A nanobody against a BrnT family toxin

The starting design was a nanobody that sat against a BrnT family toxin from Planctomycetota, using all three CDR loops and part of its framework. All structures and binding outcomes described here were predicted by computer, and none came from an experiment.

Target sequence: MIQQGRPVASFSELIGVPFYFYQWDNENEQHVAEHGITSEEFEEVVSDPVETQQSQSSGRPMAFGYTASGKYLACVYEFLDDVTVYPITAYEVED

Starting nanobody, numbered sequentially along the chain: EVQLVESGGGVVQPGGSLRLSCVASRIISGLGRMAWYRQTPGNQRDWLATINRGDKIYYADSVKGRFTVSRDNAKNTVYLQMNSLRPEDTALYYCRDLRRKYWGQGTLVTVSS

Folding the sequences together gives this model.
Amino acid sequence: MIQQGRPVASFSELIGVPFYFYQWDNENEQHVAEHGITSEEFEEVVSDPVETQQSQSSGRPMAFGYTASGKYLACVYEFLDDVTVYPITAYEVED
Amino acid sequence: EVQLVESGGGVVQPGGSLRLSCVASRIISGLGRMAWYRQTPGNQRDWLATINRGDKIYYADSVKGRFTVSRDNAKNTVYLQMNSLRPEDTALYYCRDLRRKYWGQGTLVTVSS
């Protein structure tokens, strides 16, 4: 996928739709599940957010957006590279 | 950048049907994720249905089996087909691009004998 340490244009950049790879493991999947949030819901928000911010204390990006059922979530993650997201946590917030 | 116009509301008798339309004037990366909501006076807006990318569709239990969402990408339009209408379906109906917090003015549906 990446040649000589430089990324090639992702599929989402070619068609104008953001596309990330998500690195889920037992720990982060369990973390979001403790808040009643599935990996599918997390990915819905991060791929099509209403807005994004960065934490001043950690620098981690936060995405705010709606799940399919209308829940408004804050999703916290890290980029492992320019196309790979590591989910950290998520929780429902008032919109 | 995206403007949404709901239409198709009106007065209908119980048991009747209506089809609402939601036309997007501009598409960023396709129609994306679109949803229908409704609101009665003095109450919060109720989520009804969502159509995600790839046409996966979700319904609230209150409308499952009676309402159907579809879309026509050539017309930048999402539809809400409402069947077996009841007086409690009387509301202002909104469509929404789930990438935005703004609400349009909606289209009024009145179910009355």

The binder met the target's acidic residues with salt bridges from Arg33 to Glu44, Arg53 to Asp48 and Lys56 to Glu40. Its Trp47, Thr50 and Tyr58 gathered around target Ala68, while CDR3 lay against target Tyr66, Asp48, Val50 and Asp95. Each round mutated the running best, initially this design.

Round 1 combined R33F in CDR1 with L98R in CDR3, and predicted affinity fell. Phenylalanine could not keep Arg33's salt bridge to target Glu44, and arginine put a charge where Leu98 had touched target Tyr66. Either could have been responsible, and the variant had no reliable pose.

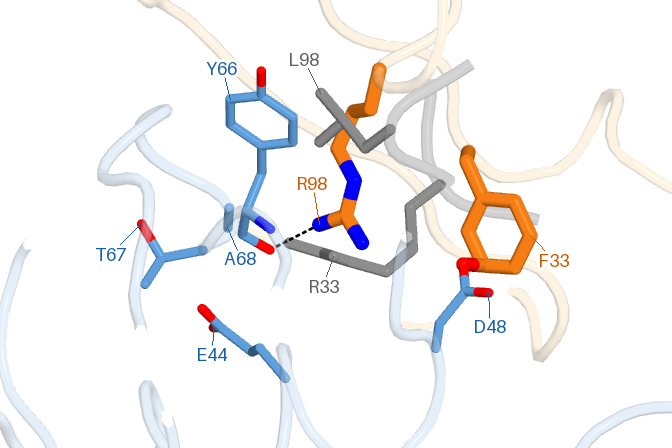
R33F and L98R near target Glu44, Asp48 and Tyr66, with old side chains gray, new ones orange and target residues blue. Only one of the repeated predictions is pictured each time, with dashes for its possible hydrogen bonds; the discussion ignores those that don't recur across predictions.

Round 2 made R53T in CDR2, and predicted affinity rose sharply. Arginine had touched target Val17 and paired with Asp48; threonine lay against Asp48 and hydrogen-bonded to it through both backbone and side chain. The pose shifted, and binder Arg33 moved its salt bridge from target Glu44 to Asp48, exchanging its bond to the Tyr66 backbone for bonds to the Asp48 and Pro49 backbones. The shorter side chain may have let the loop settle closer. This became the running best.

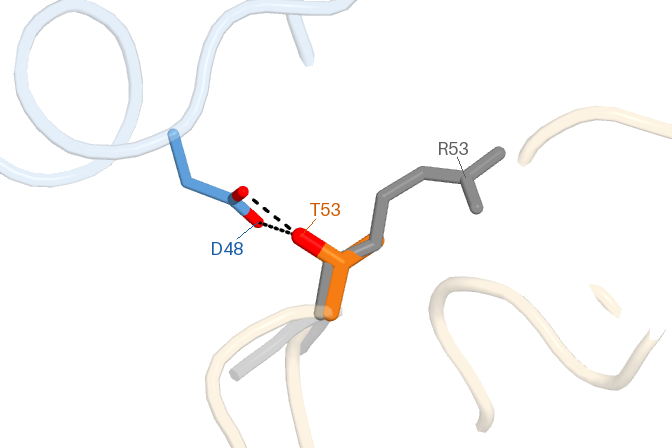
R53T beside target Asp48, with the old binder laid onto the new pose.

In round 3, R33W with Y58R was predicted to be severely damaging. The pair removed Arg33's salt bridge to target Asp48 and the CDR2 ring resting on target Glu44 and Ala68. No dependable pose emerged, and the two effects could not be separated.

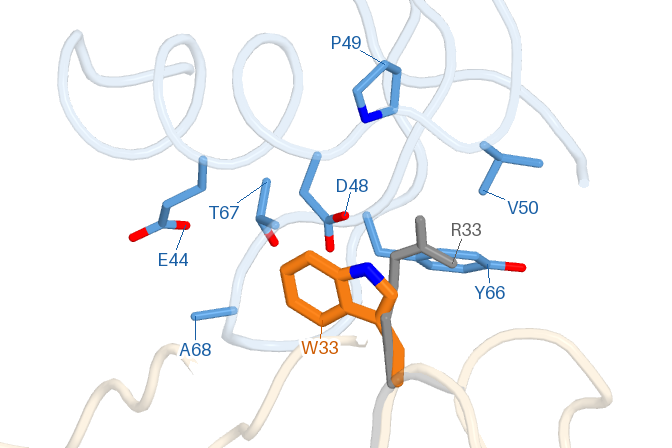
R33W overlaid on the earlier pose, near target Asp48, Pro49 and Tyr66.

Round 4 paired N52Y with L98V, and predicted affinity fell steeply. Asn52 in CDR2 had lain against target Asp48, and Leu98 against target Tyr66 and Gly70. Tyrosine may have crowded the first site, or valine fallen short of the second, but there was no trustworthy pose to check.

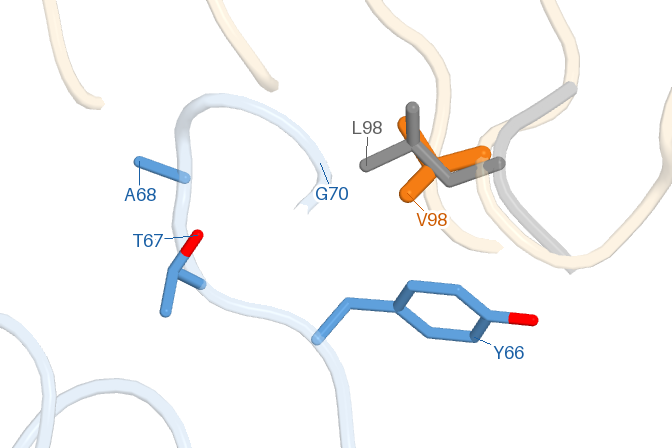
L98V overlaid on the earlier pose, near target Tyr66 and Gly70.

Y58N, alone in round 5, brought a large fall in predicted affinity and left the pose uncertain. The small, polar asparagine probably could not cover target Glu44 and Ala68 as the ring had.

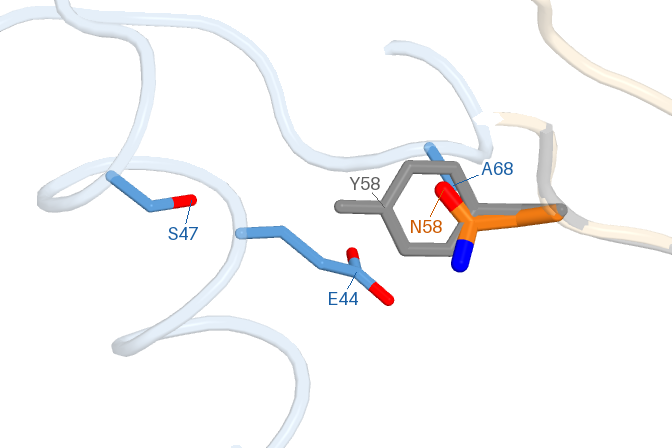
Y58N overlaid on the earlier pose, near target Glu44, Ser47 and Ala68.

Round 6 tried Y58L, which was also predicted to be very damaging. The binder could not be placed reliably. Leucine is hydrophobic but branched, so the surface at target Glu44 and Ala68 seemed to need something more, perhaps tyrosine's flat face or its reach.

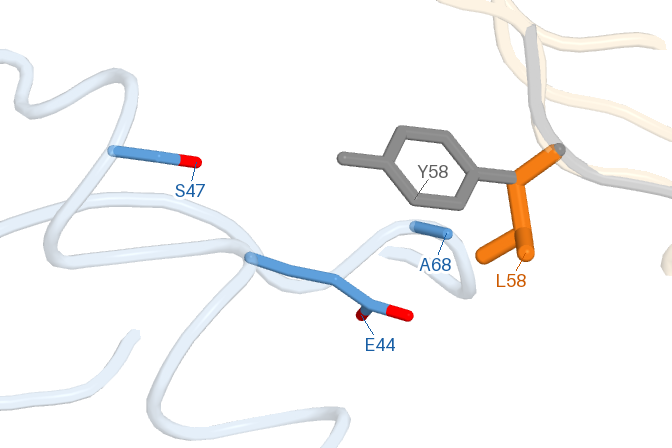
Y58L overlaid on the earlier pose, near target Glu44, Ser47 and Ala68.

With T53D in round 7, predicted affinity dropped sharply. A carboxylate replaced the hydroxyl that had bonded to target Asp48. Repulsion between the two acids is a likely explanation, although no firm pose showed it.

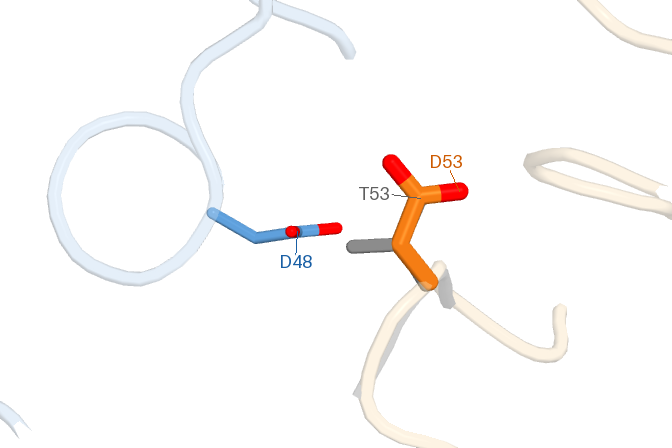
T53D overlaid on the earlier pose, beside target Asp48.

Round 8 introduced T50L in CDR2 and was predicted to be highly damaging, with no clear pose. Thr50 had touched target Ala68 and hydrogen-bonded to its backbone. Leucine's side chain cannot make that bond and may also have been too bulky.

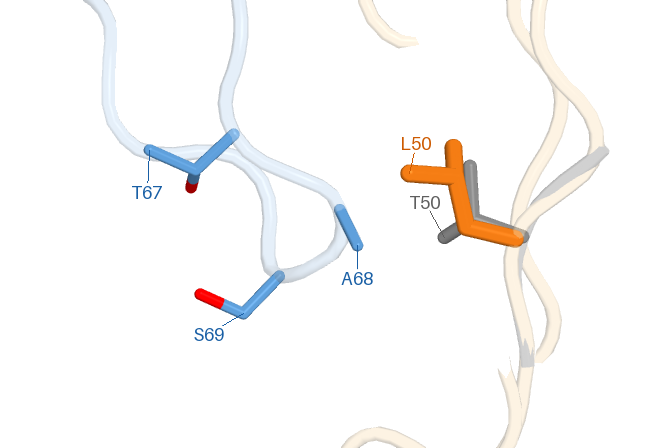
T50L overlaid on the earlier pose, near target Thr67, Ala68 and Ser69.

T53K and R99P came together in round 9, and predicted affinity fell a long way. Lysine removed the hydroxyl bonded to target Asp48, while proline replaced an arginine lying on target Tyr66 and may have distorted CDR3. The pose was unresolved, and neither mutation could be singled out.

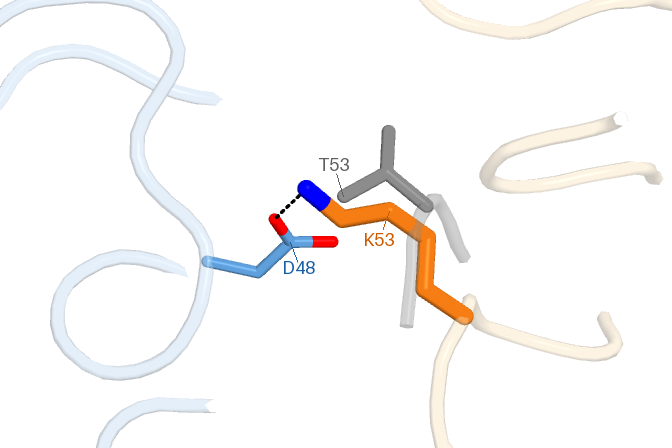
T53K beside target Asp48.

In round 10, Y58D lowered predicted affinity greatly and gave no reliable pose. Aspartate would bring a negative charge near target Glu44, but the asparagine and leucine results suggested that losing the ring was explanation enough.

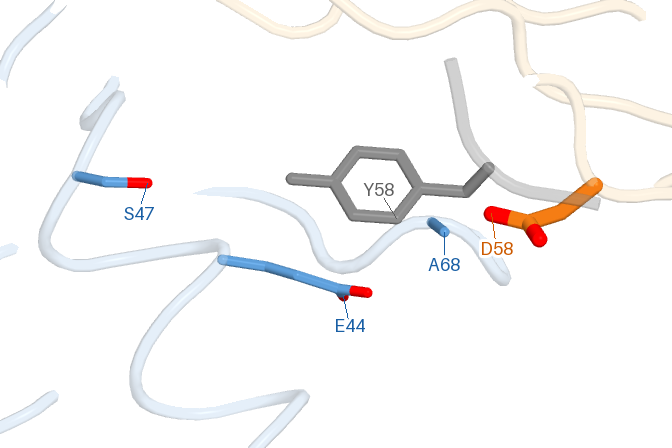
Y58D near target Glu44, Ser47 and Ala68.

Round 11 combined R33Q and Y58T, a pair predicted to be damaging. Gln33 bonded to the backbone of target Tyr66, giving up arginine's links to Asp48 and Pro49. Thr58 still touched target Ala68 but no longer reached Glu44. The running best still carried only R53T.

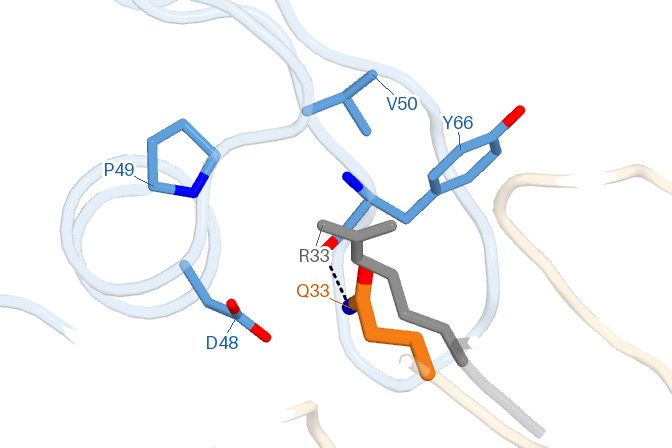
R33Q near target Asp48, Pro49, Val50 and Tyr66.

Round 12 made R33Q alone, and predicted affinity rose substantially. Gln33 again bonded to the backbone of target Tyr66, and binder Arg99 took over the salt bridge and backbone hydrogen bond to target Asp48. A neutral residue at position 33 may have freed that acid for the CDR3 arginine. The comparison also pointed to Y58T as the liability in round 11. R33Q was carried forward.

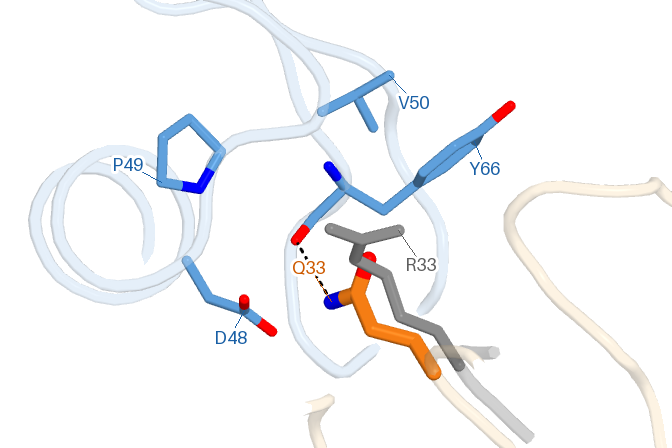
R33Q with target Asp48, Pro49, Val50 and Tyr66.

N52G, in round 13, was predicted to be strongly damaging, and the binder's placement became uncertain. Glycine removed the side chain resting on target Asp48 and may have loosened the loop that presented binder Thr53.

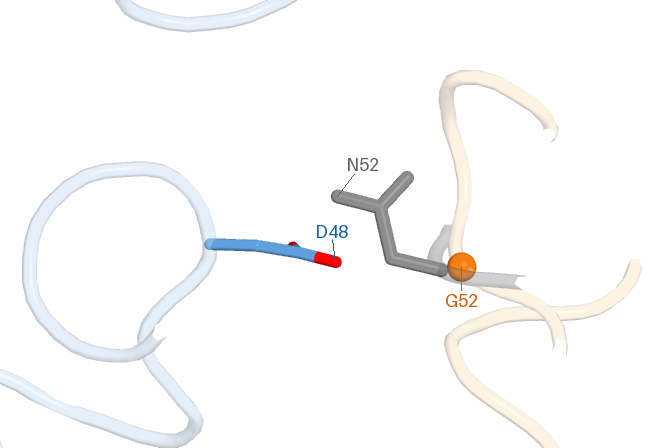
N52G beside target Asp48.

Round 14 tested R99G, and predicted affinity fell heavily. Arg99 had held target Asp48 while lying across Val50 and Tyr66. Glycine offers neither the charge nor the long chain, which probably explains why no convincing pose remained.

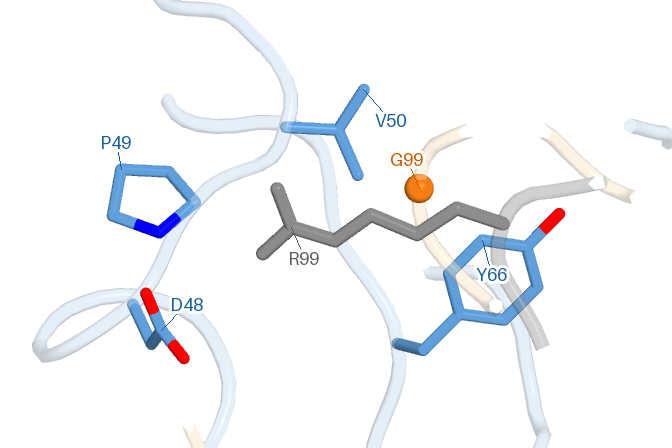
R99G near target Asp48, Val50 and Tyr66.

Round 15 joined G54F with L98Y, and the pair was predicted to be advantageous. Gly54 in CDR2 had only grazed target Val17, whereas phenylalanine covered the nonpolar Val17 and Pro18 as well as Asp48. Tyr98 kept leucine's contact with target Tyr66, bonded to it through its own backbone, and added packing and hydrogen bonds at target Ala68 and Gly70. Elsewhere, binder Arg99 left target Tyr66 and bonded to the Pro49 backbone, Lys101 traded its salt bridge with target Asp95 for a backbone bond, and Thr53 lost its packing on target Asp48. Both rings added contact, so neither alone could take the credit. Both entered the running best.

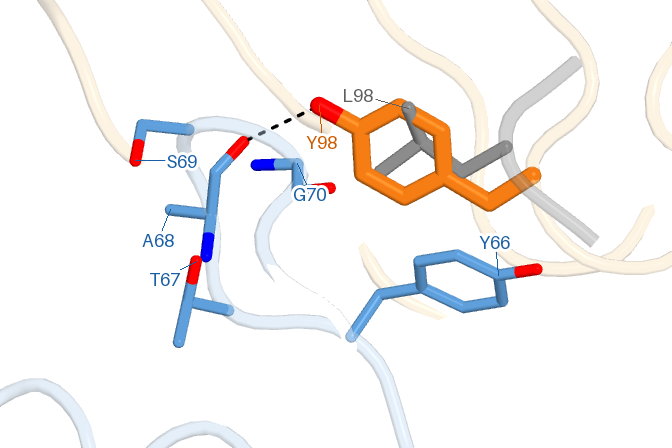
L98Y near target Tyr66, Ala68 and Gly70.

In round 16, F54Y was predicted to be tolerated, with affinity about unchanged. Tyrosine covered the same target residues, Val17, Pro18 and Asp48, and its hydroxyl gained no bond, suggesting that the ring did the work. Binder Lys101 lost its bond to the backbone of target Asp95. Phe54 was kept.

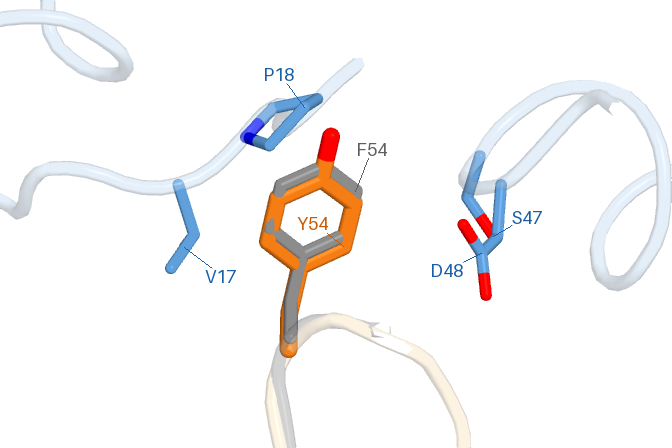
F54Y near target Val17, Pro18 and Asp48.

The best design overall came from round 15 and carried R33Q, R53T, G54F and L98Y. Its interface was modelled with confidence, and its predicted affinity was far above that of the start.

Final sequence: EVQLVESGGGVVQPGGSLRLSCVASRIISGLGQMAWYRQTPGNQRDWLATINTFDKIYYADSVKGRFTVSRDNAKNTVYLQMNSLRPEDTALYYCRDYRRKYWGQGTLVTVSS

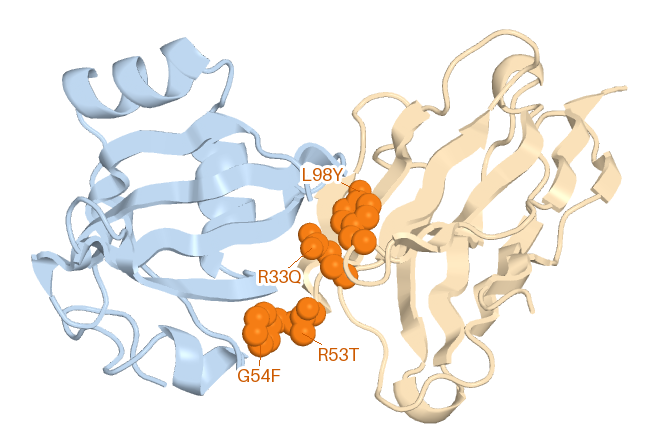
The final complex, with the target pale blue, the binder pale orange and side chains that differ from the start as orange spheres.

The predictions favor a binder that surrounds target Asp48 and grips the stretch from Tyr66 to Gly70. Around Asp48, they favor asparagine at binder position 52, a short hydrogen-bonding threonine at 53 and arginine at 99, with neutral glutamine at 33 bonding to the target backbone nearby. Around target Ala68, they favor threonine at 50 and tyrosine at 58, supported by backbone bonds from the framework's Tyr37 and Trp47, which were never varied. An aromatic ring at 54 over target Val17 and Pro18 was favored jointly with tyrosine at 98. The predictions argue against charged side chains at 53, leucine at 50, glycine at 52 or 99, and giving up the ring at 58. Although this surface is acidic, they do not simply reward positive charge: both large gains came from replacing an arginine with a smaller, neutral, polar residue.